The site considered here poses a mixed chemical problem. Its helices and strands present leucines, valines and a tyrosine alongside glutamates, lysines and arginines, so an antibody has to cover nonpolar surface while accommodating the charges around it. The target is a polymerase nucleotidyl transferase domain-containing protein from a Thorarchaeota archaeon, and the binder is an antibody Fv. All structures and binding effects below are computed, not measured, and may be mistaken.

Target sequence: MSFLQEYREQCRKREDQLRSELKRIVNELVALGAKKVILFGSLVTGDIRPWSDIDLLVILPDDTNSKQWRDRMNDAVVRRVACDILIFNERELEADLPVSIFLREVVSRGEVLYEQ

Starting Fv: VH: QVQLVQSGAEVKKPGSSVKVSCKASGYIFPFSHAHWVRQAPGQGLEWIGWIKPIVDIIEYNEKFKGKATITADESTNTAYMELSSLRSEDTAVYYCARINYKRGESYWGQGTLVTVSS VL: DIQMTQSPSTLSASVGDRVTITCRSSQSLKGLFEPERLEWYQQKPGKAPKLLIYKVSNLQSGVPARFSGSGSGTEFTLTISSLQPDDFATYYCFQNRFPPSTFGQGTKVEVK

The predicted pose of the binder on its target:
């Protein structure tokens, strides 16, 4: 097996691992009260590497404290792969969207996996 | 090219159930939703619900909760909808569709006629 | 639930006519920096619906340029600039922003 063949198999295995984990994590985030979950990064673009992680934007109701919710998530949700989970309540997101090109790209180009 | 093939027409008696399948072939963007839509004879299109197969999340039109059960099998790239407690009012063509609004993806099956008659 | 109301319900037209169909939603489809999830479908008898326009104004691949979409918020329009024989069909708007997703009641475009 050539180095390139072995590398491609690792990328395919990583993608399968990330998709399986994505399903589990999103369902757990929804059970914790997430209002909207948006996937961004390599799983959306299809550029999967052996070190790729899950990239999520979680949007909470206005009256939910995002820092306290993150603490509950960290306690309750087991992460079996690397995950970059951004957490905003609606008010925080509304305040940051006008001034963050990155967040606007996530919202406009990301894949909505759940929304109330 | 992407093709959605639905199971064949069904003639059913009131009180029975039916399970309609929708198999996709070709490449489907993994974030498309699998929608179910019905059209009664001479009527418009009516949304039943959807499943997003990659995360197994399901939404129903309240009108069809308890009537329709939507599932998917990722290993066979097939979506299913089961209709229970059939009545004559359930006579319609049932469509499946794979839709991603951001990418303009909209692939529809050929439709499955379900006829409920006593 | 969002109601999608199309007008007119039936439209009689001749080849070459400019045809305009409107669709109103009971609630704004605007999101903060998000595309509006408004689509237009064409359906002929015995056939599945065919997507024409997505995200209000994006023409689907393979759809003739005589079709265009416009609008924002609660009011949306499908325009056929010069009606062709192939365009006699029923047209539906569709919103996919708020569950339950909803179709308009349809607009039948028929030969005058």

Numbering runs sequentially along each chain. Antibody residues are labeled VH or VL, and unlabeled residues belong to the target. Each trial makes a mutation in the running best, initially the starting Fv, and is judged against it.

The first trial puts arginine in place of VL Leu32, a CDR-L1 residue that rests against Glu94 and Leu97. Predicted affinity is essentially unchanged, and the leucine stays. The arginine forms salt bridges with Asp62, Glu90 and Glu94 but gives up Leu97. Elsewhere some packing is gained and some lost, and VH Lys102 drops its hydrogen bond to the Ser108 backbone. The gains and losses may simply cancel.

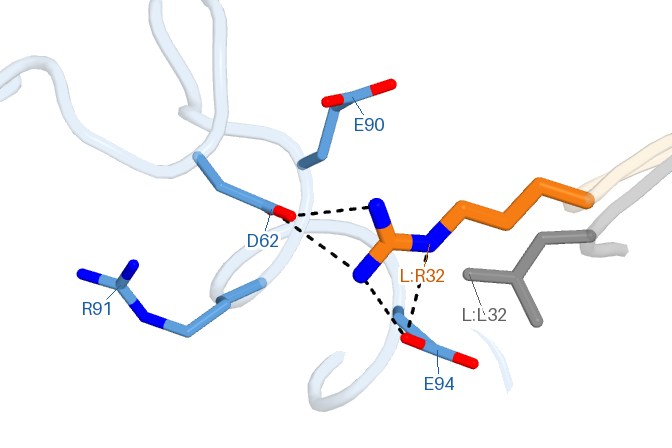
Arginine in place of VL Leu32 near Asp62, Glu90, Arg91 and Glu94, with the old side chain gray, the new one orange and target residues blue. These views use one predicted model apiece and draw its polar contacts as dashes; only those that persist from model to model count as bonds in the text.

The second trial tests tyrosine in place of VL Arg37, also in CDR-L1. This arginine makes a salt bridge with Glu115, though it lies near the like charge of Lys36. The calculation strongly disfavors the mutation, and the variant has no reliable bound structure from which to read contacts. Pairing with Glu115 is probably worth more than relief from the neighboring lysine.

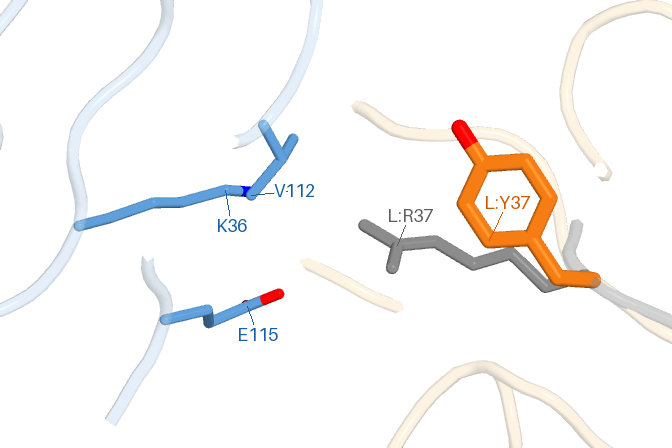
Tyrosine in place of VL Arg37, shown with Lys36, Val112 and Glu115.

In CDR-H2, the third trial places leucine at VH Ile57, which lies against Tyr114. The two designs are about level by the score, so isoleucine is retained. Leucine reaches the same tyrosine, with minor rearrangements elsewhere. This contact seems to accept either shape of aliphatic side chain.

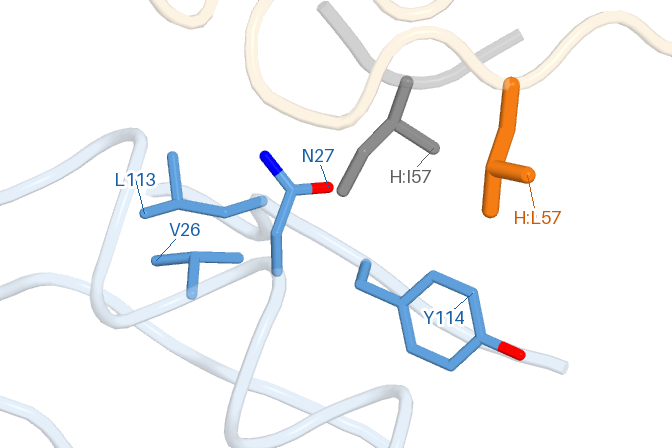
Leucine in place of VH Ile57, shown with Val26, Asn27, Leu113 and Tyr114.

The fourth trial introduces tryptophan in place of VL Phe33, whose ring touches Leu97, Pro98 and Arg104. The calculation has no real preference, and phenylalanine remains. The larger ring keeps Leu97 and otherwise shifts to Lys36, Ile59, Leu93 and Val107, while VL Glu34 loses Val107 and comes near the like charge of Glu115. The extra bulk appears to trade one set of contacts for another.

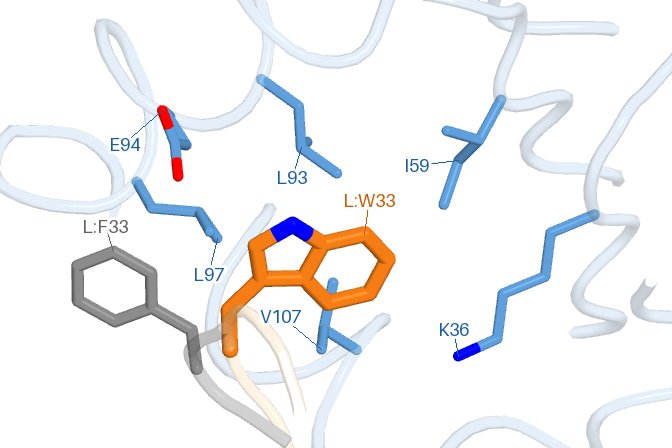
Tryptophan in place of VL Phe33, shown with Lys36, Ile59, Leu93, Glu94, Leu97 and Val107.

Lysine in place of VH Phe31 is the fifth trial. This CDR-H1 ring nestles against Leu39, Leu43 and Glu111. Predicted affinity falls sharply, and the model cannot settle on a convincing complex. Although a glutamate is nearby, the leucines make this a largely nonpolar spot. Lysine would probably fill it poorly and pay heavily for stripping water from its charge.

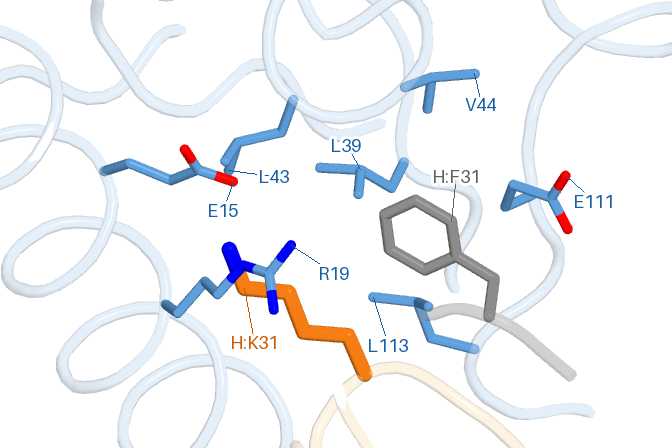
Lysine in place of VH Phe31, overlaid on the earlier design's pose with Glu15, Arg19, Leu39, Leu43, Val44, Glu111 and Leu113.

The sixth trial moves to CDR-L3, with leucine in place of VL Ser101, which has no consistent contact with the target. The variant is superior by the score and becomes the running best. Leucine makes no consistent contact either, so the interface does not explain the gain. An effect on loop shape or on packing between VH and VL is conceivable.

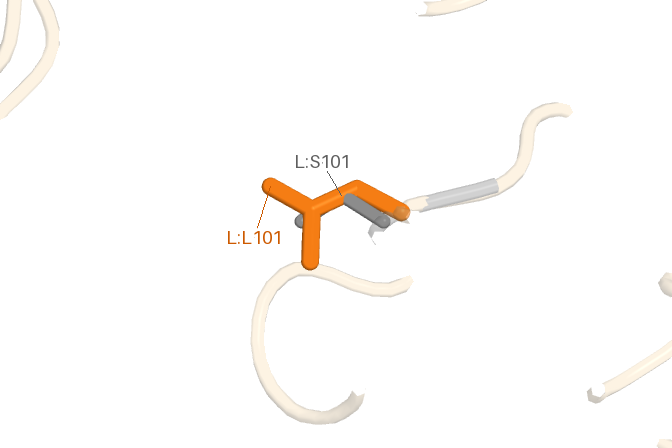
Leucine in place of VL Ser101, with no target residue close enough to be drawn.

With VL Leu101 carried forward, the seventh trial tries glutamine in place of VH Asn100, the CDR-H3 residue that hydrogen-bonds to Glu111. This mutation is disfavored by the calculation. Glutamine only grazes Glu111. VH Phe31 also loses Val44, and the hydrogen bonds from the VH Val55 backbone to Asn27 and from VH Lys102 to Ser108 disappear. The amide is the same, but an extra methylene likely carries it out of position.

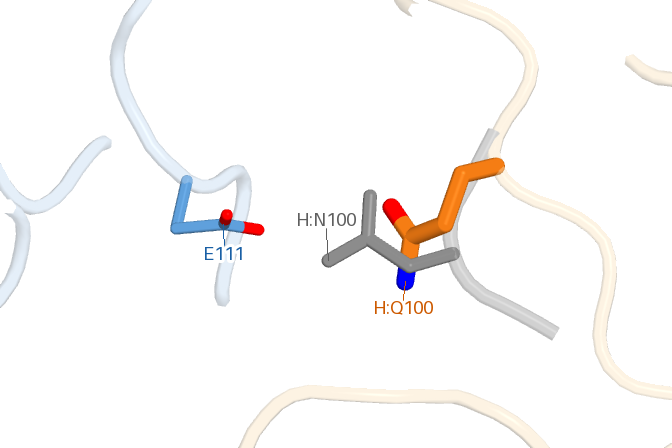
Glutamine in place of VH Asn100, shown with Glu111.

In the same loop, the eighth trial puts arginine in place of VH Lys102, which hydrogen-bonds to the backbone of Val107, Ser108 and Gly110 and leans on Gly110. The result is inferior by the score. Arginine holds on to Val107 and Gly110 but not Ser108, and contacts to Asn27, Leu97 and Pro98 are lost elsewhere. A helix ends here, and such ends expose carbonyl oxygens. The compact ammonium group of lysine may fit among them better than a broad, flat guanidinium.

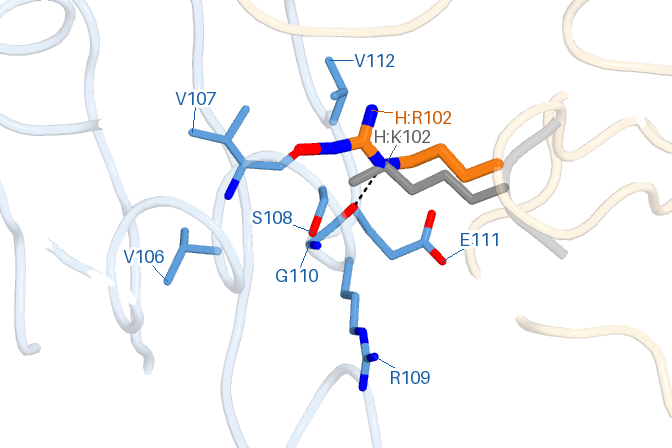
Arginine in place of VH Lys102, shown with the target stretch from Val106 to Val112.

The ninth trial returns to arginine in place of VL Leu32, now in the design carrying VL Leu101. The leucine at position 32 still touches Glu94 and Leu97. Predicted affinity rises, giving a new running best. Arginine again pairs with Asp62, Glu90 and Glu94, and this time neighboring VL Phe33 leaves Pro98 and gains Glu90, Leu93 and Glu94. The salt bridges match those of the first trial, so they cannot be the whole explanation. The accompanying fit of the ring may matter, and so may variation in the calculation. A mutation that is neutral in one background can be worth retesting in another.

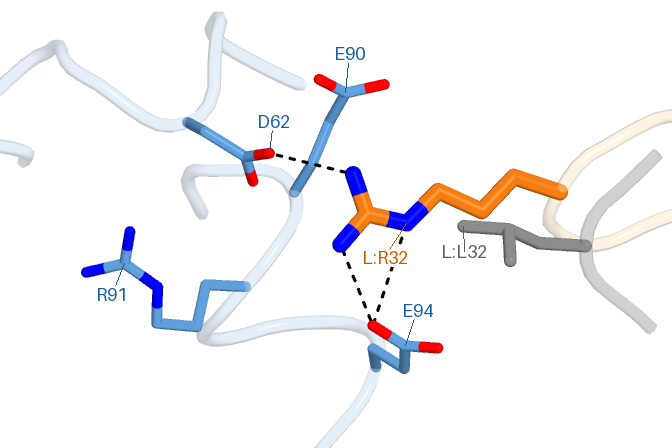
Arginine in place of VL Leu32 in the VL Leu101 design, shown with Asp62, Glu90, Arg91 and Glu94.

The tenth trial places asparagine at the new VL Arg32, the partner of Asp62, Glu90 and Glu94. The calculation disfavors it, and arginine stays. Asparagine scarcely reaches Glu90, which VL Phe33 also loses. A short, neutral side chain apparently lacks both the reach and the charge to engage this acidic cluster.

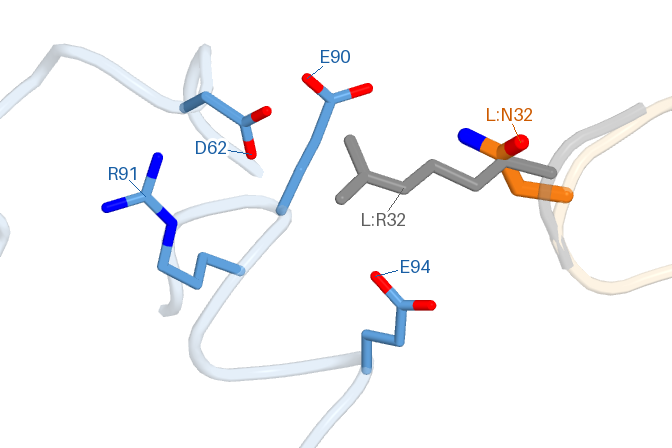
Asparagine in place of VL Arg32, shown with Asp62, Glu90, Arg91 and Glu94.

Next door, the eleventh trial tests arginine in place of VL Phe33, which now lies across Glu90, Leu93, Glu94 and Leu97. Predicted affinity falls. The new arginine forms a salt bridge with Glu94, but VL Arg32 loses its own bridge to that residue, and position 33 no longer touches either leucine. The two arginines seem to compete for one carboxylate. Since tryptophan was tolerated earlier, this position probably needs a sizable nonpolar surface.

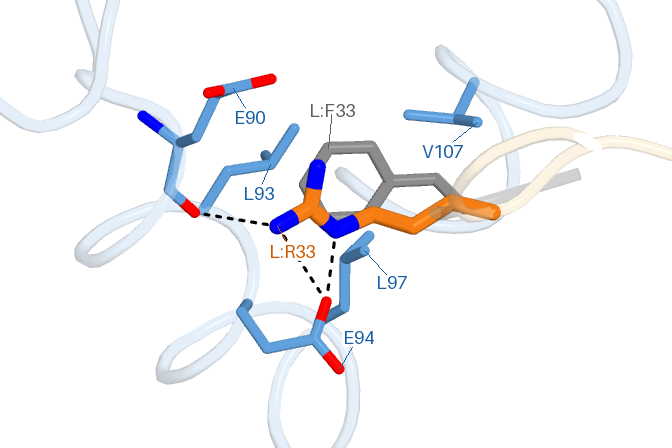
Arginine in place of VL Phe33, shown with Glu90, Leu93, Glu94, Leu97 and Val107.

The twelfth trial revisits tyrosine in place of VL Arg37, which still pairs with Glu115 close to Lys36. The variant is far inferior by the score. Tyrosine finds no lasting contact with the target. VH Arg103 loses a salt bridge with Glu111, while VL Arg97 loses a hydrogen bond to the Gln116 backbone and comes near the like charge of Lys36. With the same outcome in both backgrounds, VL Arg37 looks like an anchor that helps position other contacts.

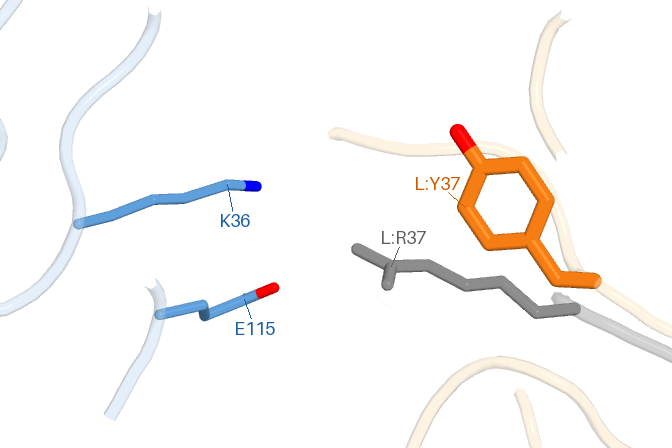
Tyrosine in place of VL Arg37 in the design carrying VL Arg32 and VL Leu101, shown with Lys36 and Glu115.

Threonine in place of VH Pro30 is the thirteenth trial. In the running best this CDR-H1 proline only brushes Arg19. Predicted affinity holds roughly steady, and proline is kept. Threonine touches Arg19 just as lightly, and VH Phe29 slips off Glu111. So marginal a contact probably leaves little to gain or lose.

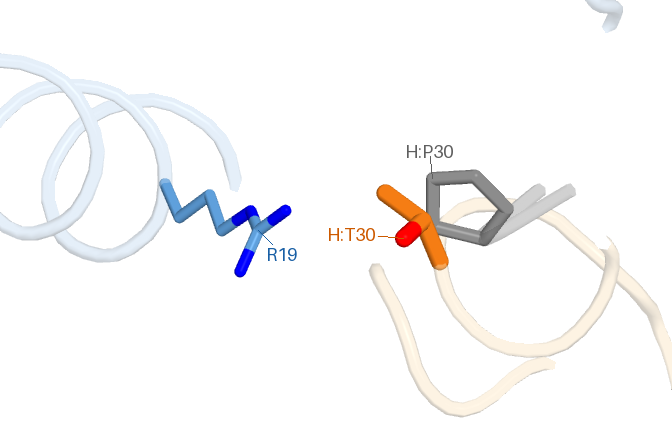
Threonine in place of VH Pro30, shown with Arg19.

The fourteenth trial puts leucine in place of VH Lys52, a CDR-H2 residue that hydrogen-bonds to the Val112 backbone and rests on Leu113. The calculation strongly favors this mutation, and it joins the running best. Leucine keeps the contact with Leu113 and gives up the hydrogen bond. No new contact accounts for so large a gain. A plausible reason is that burying lysine's charge beside a nonpolar side chain costs more than the hydrogen bond returns.

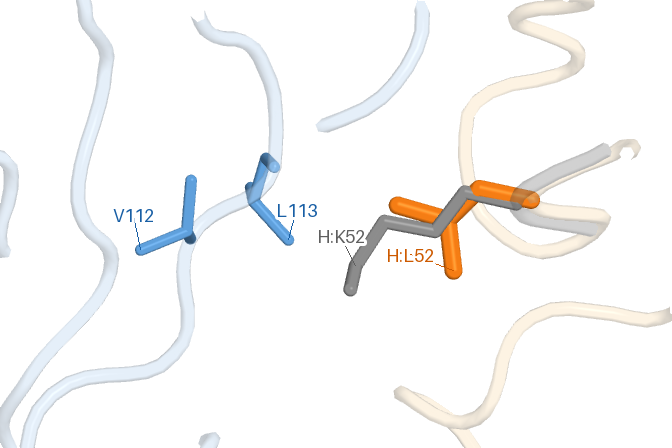
Leucine in place of VH Lys52, shown with Val112 and Leu113.

The best design overall thus carries leucine in place of VH Lys52, arginine in place of VL Leu32 and leucine in place of VL Ser101. Its predicted affinity is far above that of the starting Fv, and its interface is modeled with confidence.

Final Fv: VH: QVQLVQSGAEVKKPGSSVKVSCKASGYIFPFSHAHWVRQAPGQGLEWIGWILPIVDIIEYNEKFKGKATITADESTNTAYMELSSLRSEDTAVYYCARINYKRGESYWGQGTLVTVSS VL: DIQMTQSPSTLSASVGDRVTITCRSSQSLKGRFEPERLEWYQQKPGKAPKLLIYKVSNLQSGVPARFSGSGSGTEFTLTISSLQPDDFATYYCFQNRFPPLTFGQGTKVEVK

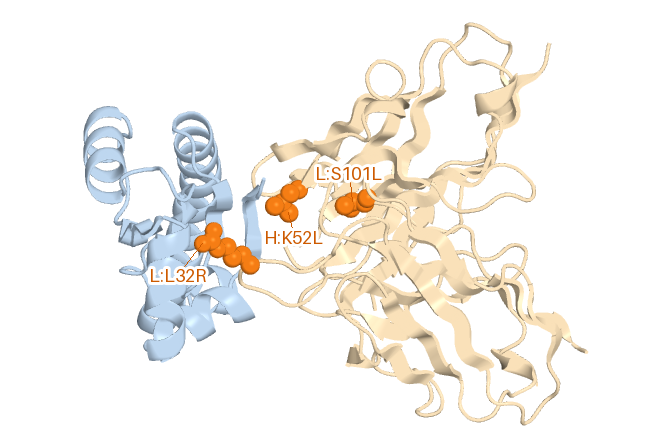
The final complex, with the target pale blue, the antibody pale orange and the side chains that differ from the start as orange spheres.

Against this target, the predictions favor nonpolar side chains over the exposed leucines: phenylalanine at VH 31 for Leu39, Leu43 and Leu113, leucine at VH 52 for Leu113, and an aromatic ring at VL 33 for Leu93 and Leu97. Positive charge is disfavored at each of these positions, even when it finds a hydrogen bond or salt bridge. It is better placed at VL 37, where arginine meets Glu115, and at VL 32, where arginine reaches Asp62, Glu90 and Glu94, although that benefit appears only alongside VL Leu101, itself favored without touching the target.

In CDR-H3, the predictions prefer an exact fit, with asparagine at VH 100 for Glu111 and lysine at VH 102 for the backbone of Val107, Ser108 and Gly110. VH 30 and VH 57 tolerate the replacements tried. The changes to avoid are enlarging those CDR-H3 side chains, stripping the charge from VL Arg37 or VL Arg32, and putting a charge on the nonpolar patches.